A tyrosine on one of the target's helices stood out at this site, because the starting nanobody met it with framework residues rather than with its CDR loops. The target was a DUF4397 domain-containing protein from Bacillaceae. Every structure here was predicted, and every binding outcome was inferred from those models rather than measured.

Target sequence: MNEIDRYIQKAVMYDLLARYYQYKDRDQYEKYMRKHMEYVEKLAKSREEERVDDAGRIRVFHASPNAPAVDVYVNGQKILRNMKYKQLSQYMKVPKGEHRIDVYPAGHTTSPVLSQTIQVLPKMTYTLAVIGDVHRLQLLSILDEPYAPYGKAKVRFAHFSPDAPAVDIALRGGDVLFQNASFGKVTNYIEAPVNEKLHVDVRVAGTNQVVLSIPNVRFQPNKSYTVVAVGYVSRTPSLEVLVLES

Starting nanobody: QVQLVESGGGLVQAGGSLRLSCAASERPLSNYIFGWFRQAPGKEREFVAAIGRDEDVTDYADSVKGRFTISRDNNKNTISLQMNSLKPEDTAVYYCAAFETRYGGFGPTEEDHWGQGTQVTVSS

Computed backbone of the complex, before any changes:
Amino acid sequence: MNEIDRYIQKAVMYDLLARYYQYKDRDQYEKYMRKHMEYVEKLAKSREEERVDDAGRIRVFHASPNAPAVDVYVNGQKILRNMKYKQLSQYMKVPKGEHRIDVYPAGHTTSPVLSQTIQVLPKMTYTLAVIGDVHRLQLLSILDEPYAPYGKAKVRFAHFSPDAPAVDIALRGGDVLFQNASFGKVTNYIEAPVNEKLHVDVRVAGTNQVVLSIPNVRFQPNKSYTVVAVGYVSRTPSLEVLVLES
Amino acid sequence: QVQLVESGGGLVQAGGSLRLSCAASERPLSNYIFGWFRQAPGKEREFVAAIGRDEDVTDYADSVKGRFTISRDNNKNTISLQMNSLKPEDTAVYYCAAFETRYGGFGPTEEDHWGQGTQVTVSS
């Protein structure tokens, strides 16, 4: 009875605190966001054990390097405010079925920069990525696989850099993990090495030309990851890699 | 719209105690989370303590843990902050705040409510 209600209250409390600090203190923002995530996960586990419906989950990722901060609406109701480039929301439960997603410049409600319907399948988990240049925005509905086999990790790659060529993702001195990923591609998952520091190179596809090197990448067991290239090769904000955990 | 009025501030010597009170102008809605924030001269307003609908759902800033206790009295529509072992660095204007939630799980809106503040001065 009260355990689920307590988790809801904690999750909301930490979400409020994180948003209070979002533009005031990065360390406090990250601290309260981590606490928020902890209780979201506790809530999801508790509801899964007591579930009587087939709800799905969605989260939003702002991956457009030149779009302004946005407000996000689901079925006419604002669910995210002032979401900036590289920000990732928490997962939110939504009923199965069709949902209208409207994205507006922050503080505006008259003309969405993006309006699209998505389909949520029962019990499935999605990342909704806002990608591309501001004049060619897309909403990409990405099916997430949030669970890895016990003791293992899995990883996929998403290419959201609007001006980068197709790339290969490889370990330095080792195997190519993902080949020929072009803008807008989200690869299948592969098993990732766990509990070791990896050096990941982003190469121009089919060549040994490294365009970005990411040292000290570490995957934890029992985790599912999406490694995302964002930003621009030719201008600011510059190309970088983010590691999103499901 | 909720209006919040703080009281109980004042001058106290280091090591002393104060109890702040915040009165809500109408019954707190079940969706409100209440908090105390403070702002020292020349600094940004910072979080001190928060309390949910259930009085045992609380959180504290690291700088005040173990010294401050937040509580609520739904019969009196009041939120209190007991401040013990006060230090000069606790000197600030203390604000009561109410945060309305819209959805289970969807996060906050911009409809926050703040009191006008009460001064706390801790002398060494």

Numbering is sequential along each chain and follows no antibody scheme. That tyrosine, target Y20, lay against binder F37 and W114. Binder I33 covered target V12, M13 and L16, while CDR2 faced the target's polar D5, R6, Q9 and K10.

## Variant 1: the middle of CDR3

Y103→E + G105→N + F106→V left predicted binding essentially unchanged. None of the original residues had a stable contact. In a shifted pose, E103 and N105 only grazed target R19 and its surroundings, and V106 stayed free, so apparently little was lost or gained. The starting design remained the running best.

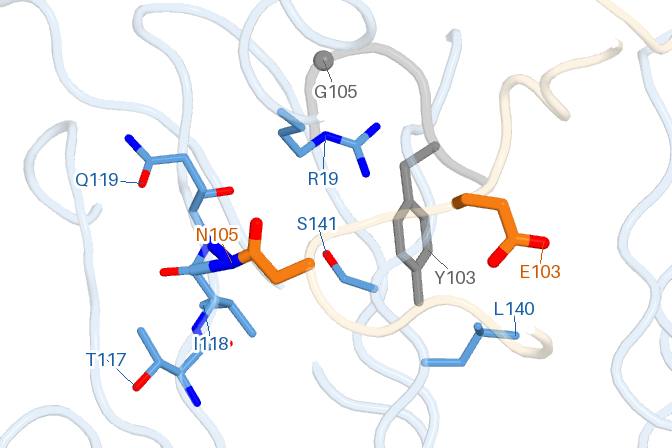
Y103→E and G105→N near target R19, L140 and S141, with the old binder overlaid on the new pose, old side chains gray, new ones orange and target residues blue. In every panel, a dashed line is a polar contact in that particular model; some don't hold up in repeat predictions, and the text doesn't count them.

## Variant 2: leucines in CDR2

With R53→L + V57→L + F106→W, predicted binding was weaker. Binder R53 had formed a salt bridge with target D5, and V57 had rested on target Q9 and K10. Leucine cannot supply that charge pair, but the variant could not be placed reliably, so the cause remained uncertain.

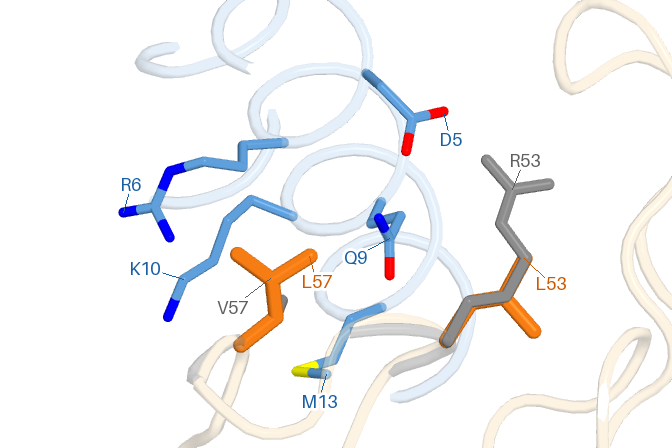
R53→L and V57→L, overlaid on the earlier pose, near target D5, Q9 and K10.

## Variant 3: tyrosines in CDR2 and CDR3

D56→Y + V57→Y + F106→Y was predicted to diminish binding. The mutations removed the acid that had paired with target R6 and put bulky rings side by side in CDR2. Either might have hurt, but no trustworthy pose emerged to check against.

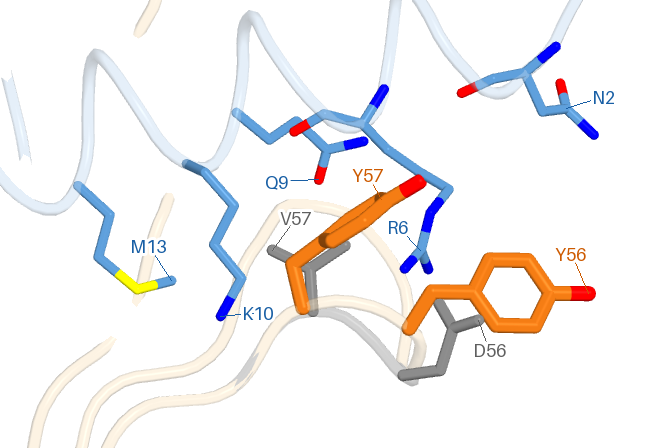
D56→Y and V57→Y, overlaid on the earlier pose, near target R6, Q9 and K10.

## Variant 4: a mutation in each CDR

The next variant, I33→Y + D54→S + F99→M, improved the modelled interface and became the running best. The pose shifted, and binder Y33 kept the isoleucine's hydrophobic partners while also reaching target Q9. Binder D54 had sat near target D5, a like charge; neutral serine preserved the hydrogen bonding to Q9 and touched target M1. M99 met target L16, as phenylalanine had. Broader packing and reduced repulsion were both plausible reasons, though neither was isolated.

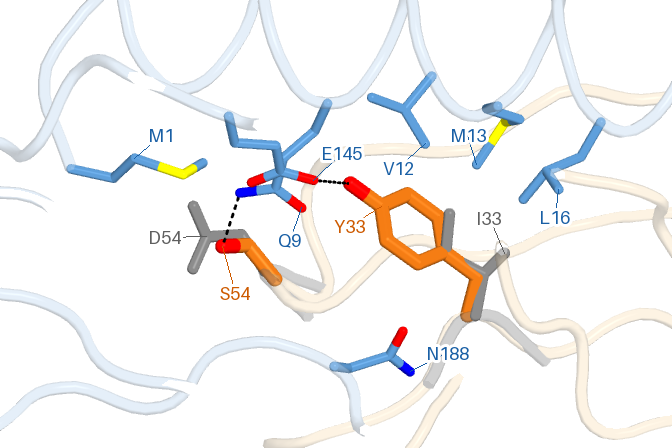
I33→Y and D54→S near target M1, Q9, V12 and M13, with the old binder overlaid on the new pose.

## Variant 5: a valine and two glycines

V57→L + G105→F + G107→N was inferior by the score. The CDR3 glycines had only brushed the target around R19, and the variant had no dependable pose. Glycine permits turns that other residues resist, so loop shape may have suffered, as may the fit of binder position 57 against target Q9 and K10.

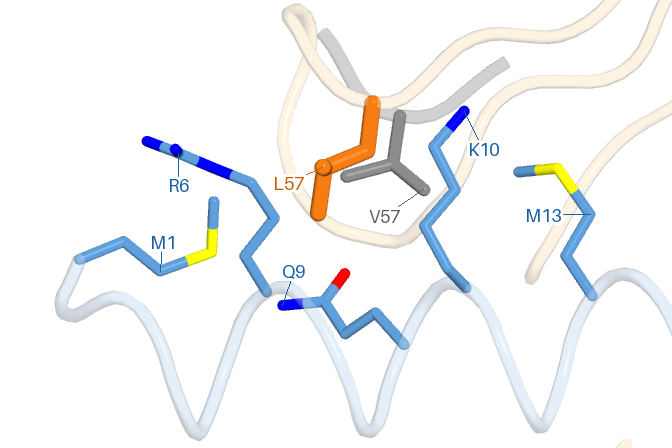
V57→L beside target R6, Q9 and K10.

## Variant 6: polar to aliphatic

R53→I + T101→L + E110→L made no clear difference to predicted binding and was not kept. As the pose shifted, L101 settled on target L16, and L110 on target L16, R19 and Y20, where the original residues had made little or no contact. Meanwhile, I53 lost arginine's salt bridges to target D5 and E145. The gains and losses may have cancelled.

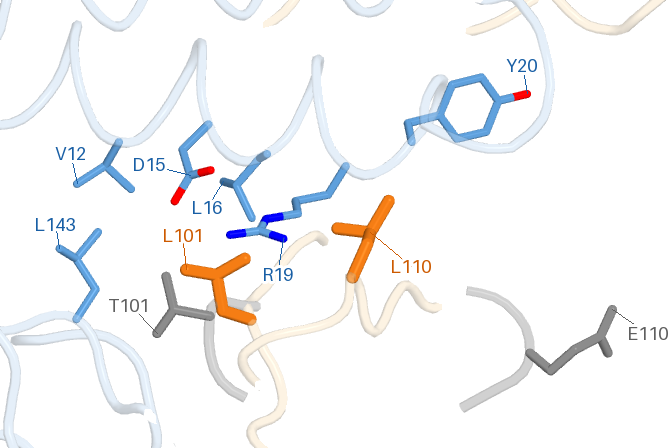
T101→L and E110→L beside target L16, R19 and Y20.

## Variant 7: both flanks of CDR3

T101→L + T109→E + E110→L was predicted to boost binding greatly, and all three mutations were carried forward. L101 lay against target L16 and R19, and L110 against R19 and Y20. Leucine suits such a surface, since even arginine offers a nonpolar stalk beneath its charged tip. E109 only skimmed R19.

In the shifted pose, binder Y103 gained a seat on the target strand at S141, I142 and L143, while framework contacts with target K31 and Y32 disappeared. Variant 6 had carried the same leucines, so the difference presumably lay in retaining R53, adding E109, or both.

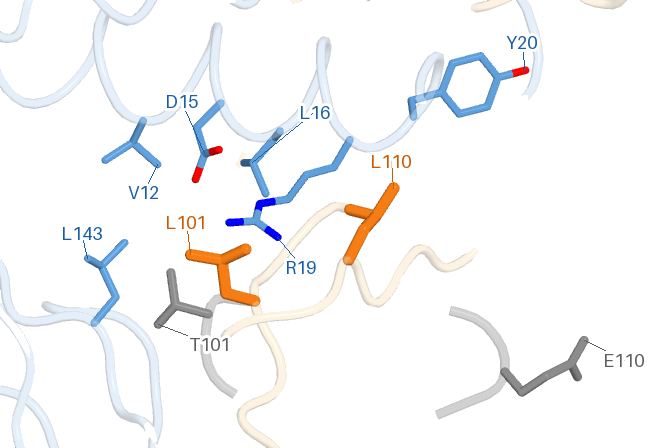
T101→L and E110→L among target L16, R19, Y20 and L143.

## Variant 8: positions 53, 103 and 107

After R53→H + Y103→L + G107→T, the modelled interface deteriorated sharply. Binder Y103 had covered target S141 to L143 and V186, but in the altered pose L103 lay elsewhere, against target F61, K86, L88 and L244. Binder G104 lost its backbone hydrogen bond to target S141, H53 lacked the salt bridge to target E145, and T107 made only glancing contact. CDR3 appeared to have left its strand.

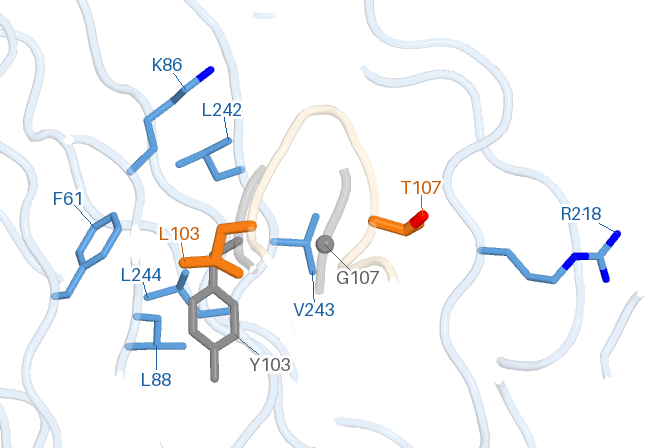
Y103→L and G107→T near target F61, L88, V243 and L244, with the old binder overlaid on the new pose.

## Variant 9: two tyrosines and a glutamate

Y33→F + Y103→E + E109→D gave much weaker predicted binding. F33 kept the same packing partners, and D109 remained peripheral. E103, however, touched only target L140, and binder F106 lost target E98, T117 and I118 as the pose moved. A carboxylate probably suited the largely nonpolar seat of Y103 poorly. The same mutation had been tolerated in variant 1, before that seat was occupied.

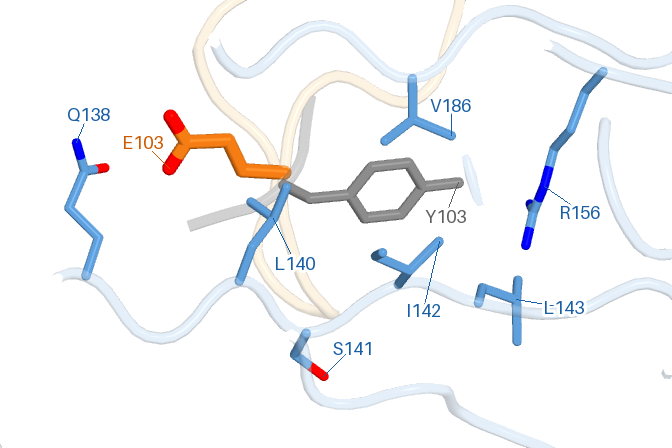
Y103→E beside target L140, I142, L143 and V186.

## Variant 10: prolines out and in

P28→S + Y103→F + L110→P proved far inferior by the score. Binder position 28 had little contact to lose, but P110 gave up target R19 and Y20, and F103 moved to target L242 and V243 in a changed pose. Proline's constrained backbone may have redirected CDR3, so the missing tyrosine hydroxyl could not be singled out.

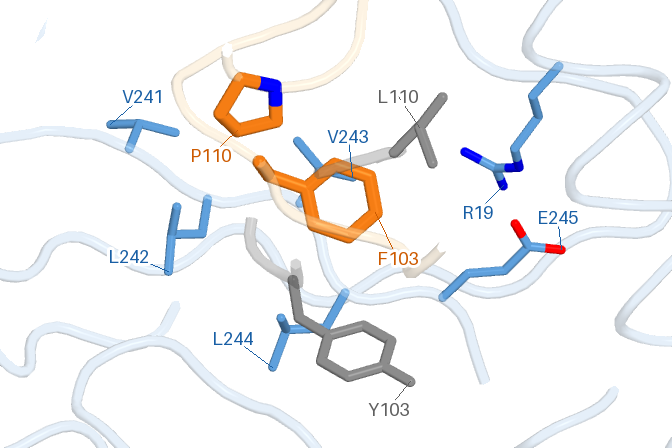
Y103→F and L110→P with target R19, L242 and V243, the old binder overlaid on the new pose.

## Variant 11: CDR1 and a CDR3 glycine

R27→P + N31→W + G105→H was predicted to diminish binding severely. The original residues had made backbone-mediated hydrogen bonds with target Q179, N188 and S141, respectively, and none of the replacements held a stable contact. Binder G104 also let go of S141. Such bonds depend on local geometry, which rigid or bulky residues probably disturbed.

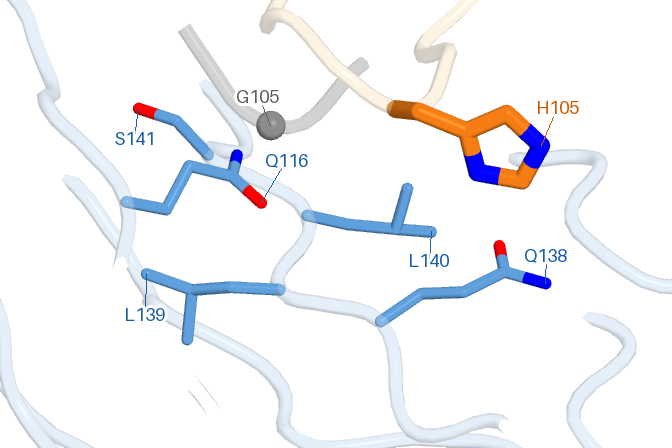
G105→H beside target L139, L140 and S141.

## Variant 12: an isoleucine and two acids

With I51→W + D59→M + E100→N, predicted binding was far weaker. Binder D59 had hydrogen-bonded to target Y14, and E100 had paired with target K185, while I51 had scarcely reached target M13. Losing the acids or accommodating tryptophan could have been costly, but the pose was too uncertain to tell.

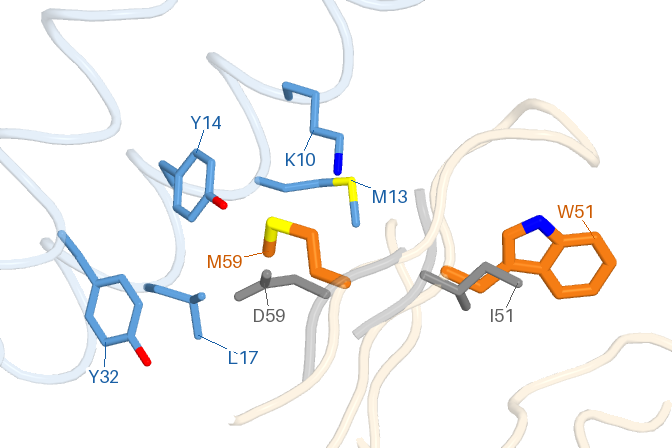
D59→M and I51→W near target K10, M13 and Y14.

## Variant 13: aromatic residues across the CDRs

Y32→H + V57→Y + F106→Y was superior by the score and became the running best. Y57 spread over target M1, D5, R6 and Q9 and hydrogen-bonded to D5. Y106 kept phenylalanine's contacts with target E98 and T117 to Q119, adding a hydrogen bond to E98. Binder H32 remained marginal. Elsewhere, binder Y33 replaced S54 in hydrogen bonding to target Q9, and D59 gained a salt bridge to target K10.

A ring with a hydroxyl plausibly suited both acid-bearing patches. Variant 3 had also included these tyrosines, which suggested that their value depended on the intervening mutations or on keeping binder D56.

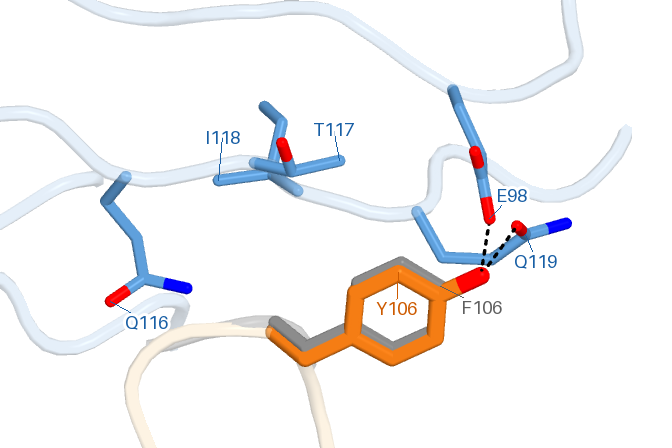
F106→Y beside target E98, T117, I118 and Q119.

## Variant 14: positions 28, 101 and 104

P28→M + L101→I + G104→S made the modelled interface deteriorate markedly. I101 retained target L16 and R19, and binder P28 had hardly been engaged. S104, however, lost glycine's backbone hydrogen bond to target S141. Binder Y103 also lost contact with S141, and Y106 its hydrogen bond to target E98. Even a small side chain at 104 may have distorted the loop, although it was not tested alone.

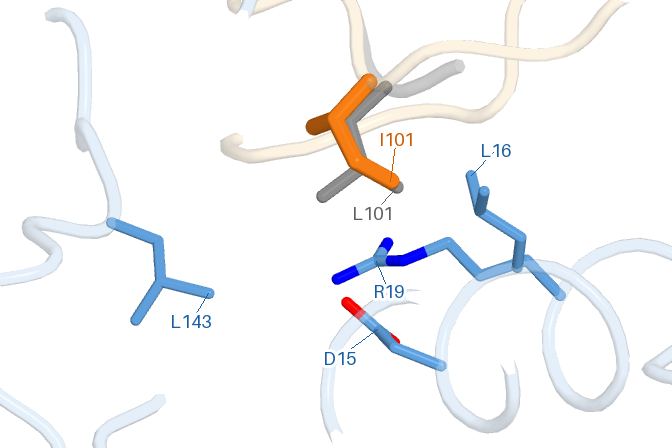
L101→I beside target D15, L16, R19 and L143.

## What the target wanted

The best design overall was variant 13, which accumulated the mutations of variants 4, 7 and 13. Its predicted binding was far stronger than the starting design's, and its interface was modelled with confidence.

Final nanobody: QVQLVESGGGLVQAGGSLRLSCAASERPLSNHYFGWFRQAPGKEREFVAAIGRSEDYTDYADSVKGRFTISRDNNKNTISLQMNSLKPEDTAVYYCAAMELRYGGYGPELEDHWGQGTQVTVSS

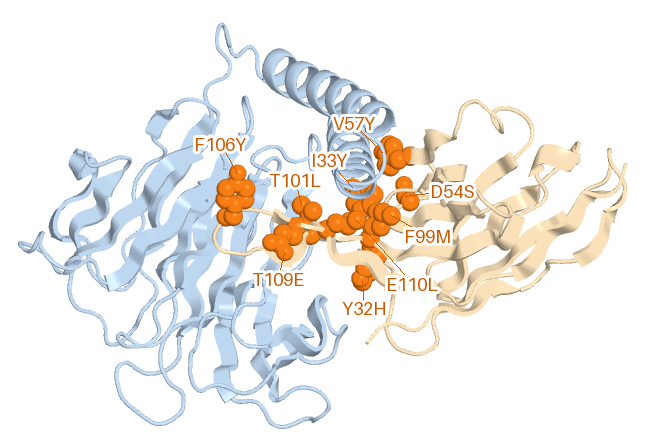
The final complex, with the target pale blue, the binder pale orange and side chains that differ from the start as orange spheres.

Along the target helix from V12 to Y21, the predictions favored aromatic and aliphatic cover, supplied by binder Y33, M99, L101 and L110 and framework F37, F47 and W114. Around target D5, Q9, K10 and Y14, they favored hydrogen-bonding or charged partners in binder R53, Y57 and D59. Binder N31 and E100 held the target loop at K185 and N188.

On the target's strands, the favored arrangement placed binder Y103 on target S141 to L143, G104 backbone to backbone with S141, and Y106 beside target E98 and Q119. Since mutations always came in groups, the cautions are inferences. The predictions argued against replacing binder Y103 once it was seated, adding side chains at G104 or G105, putting proline at 110, or removing the charged residues that had partners on the target.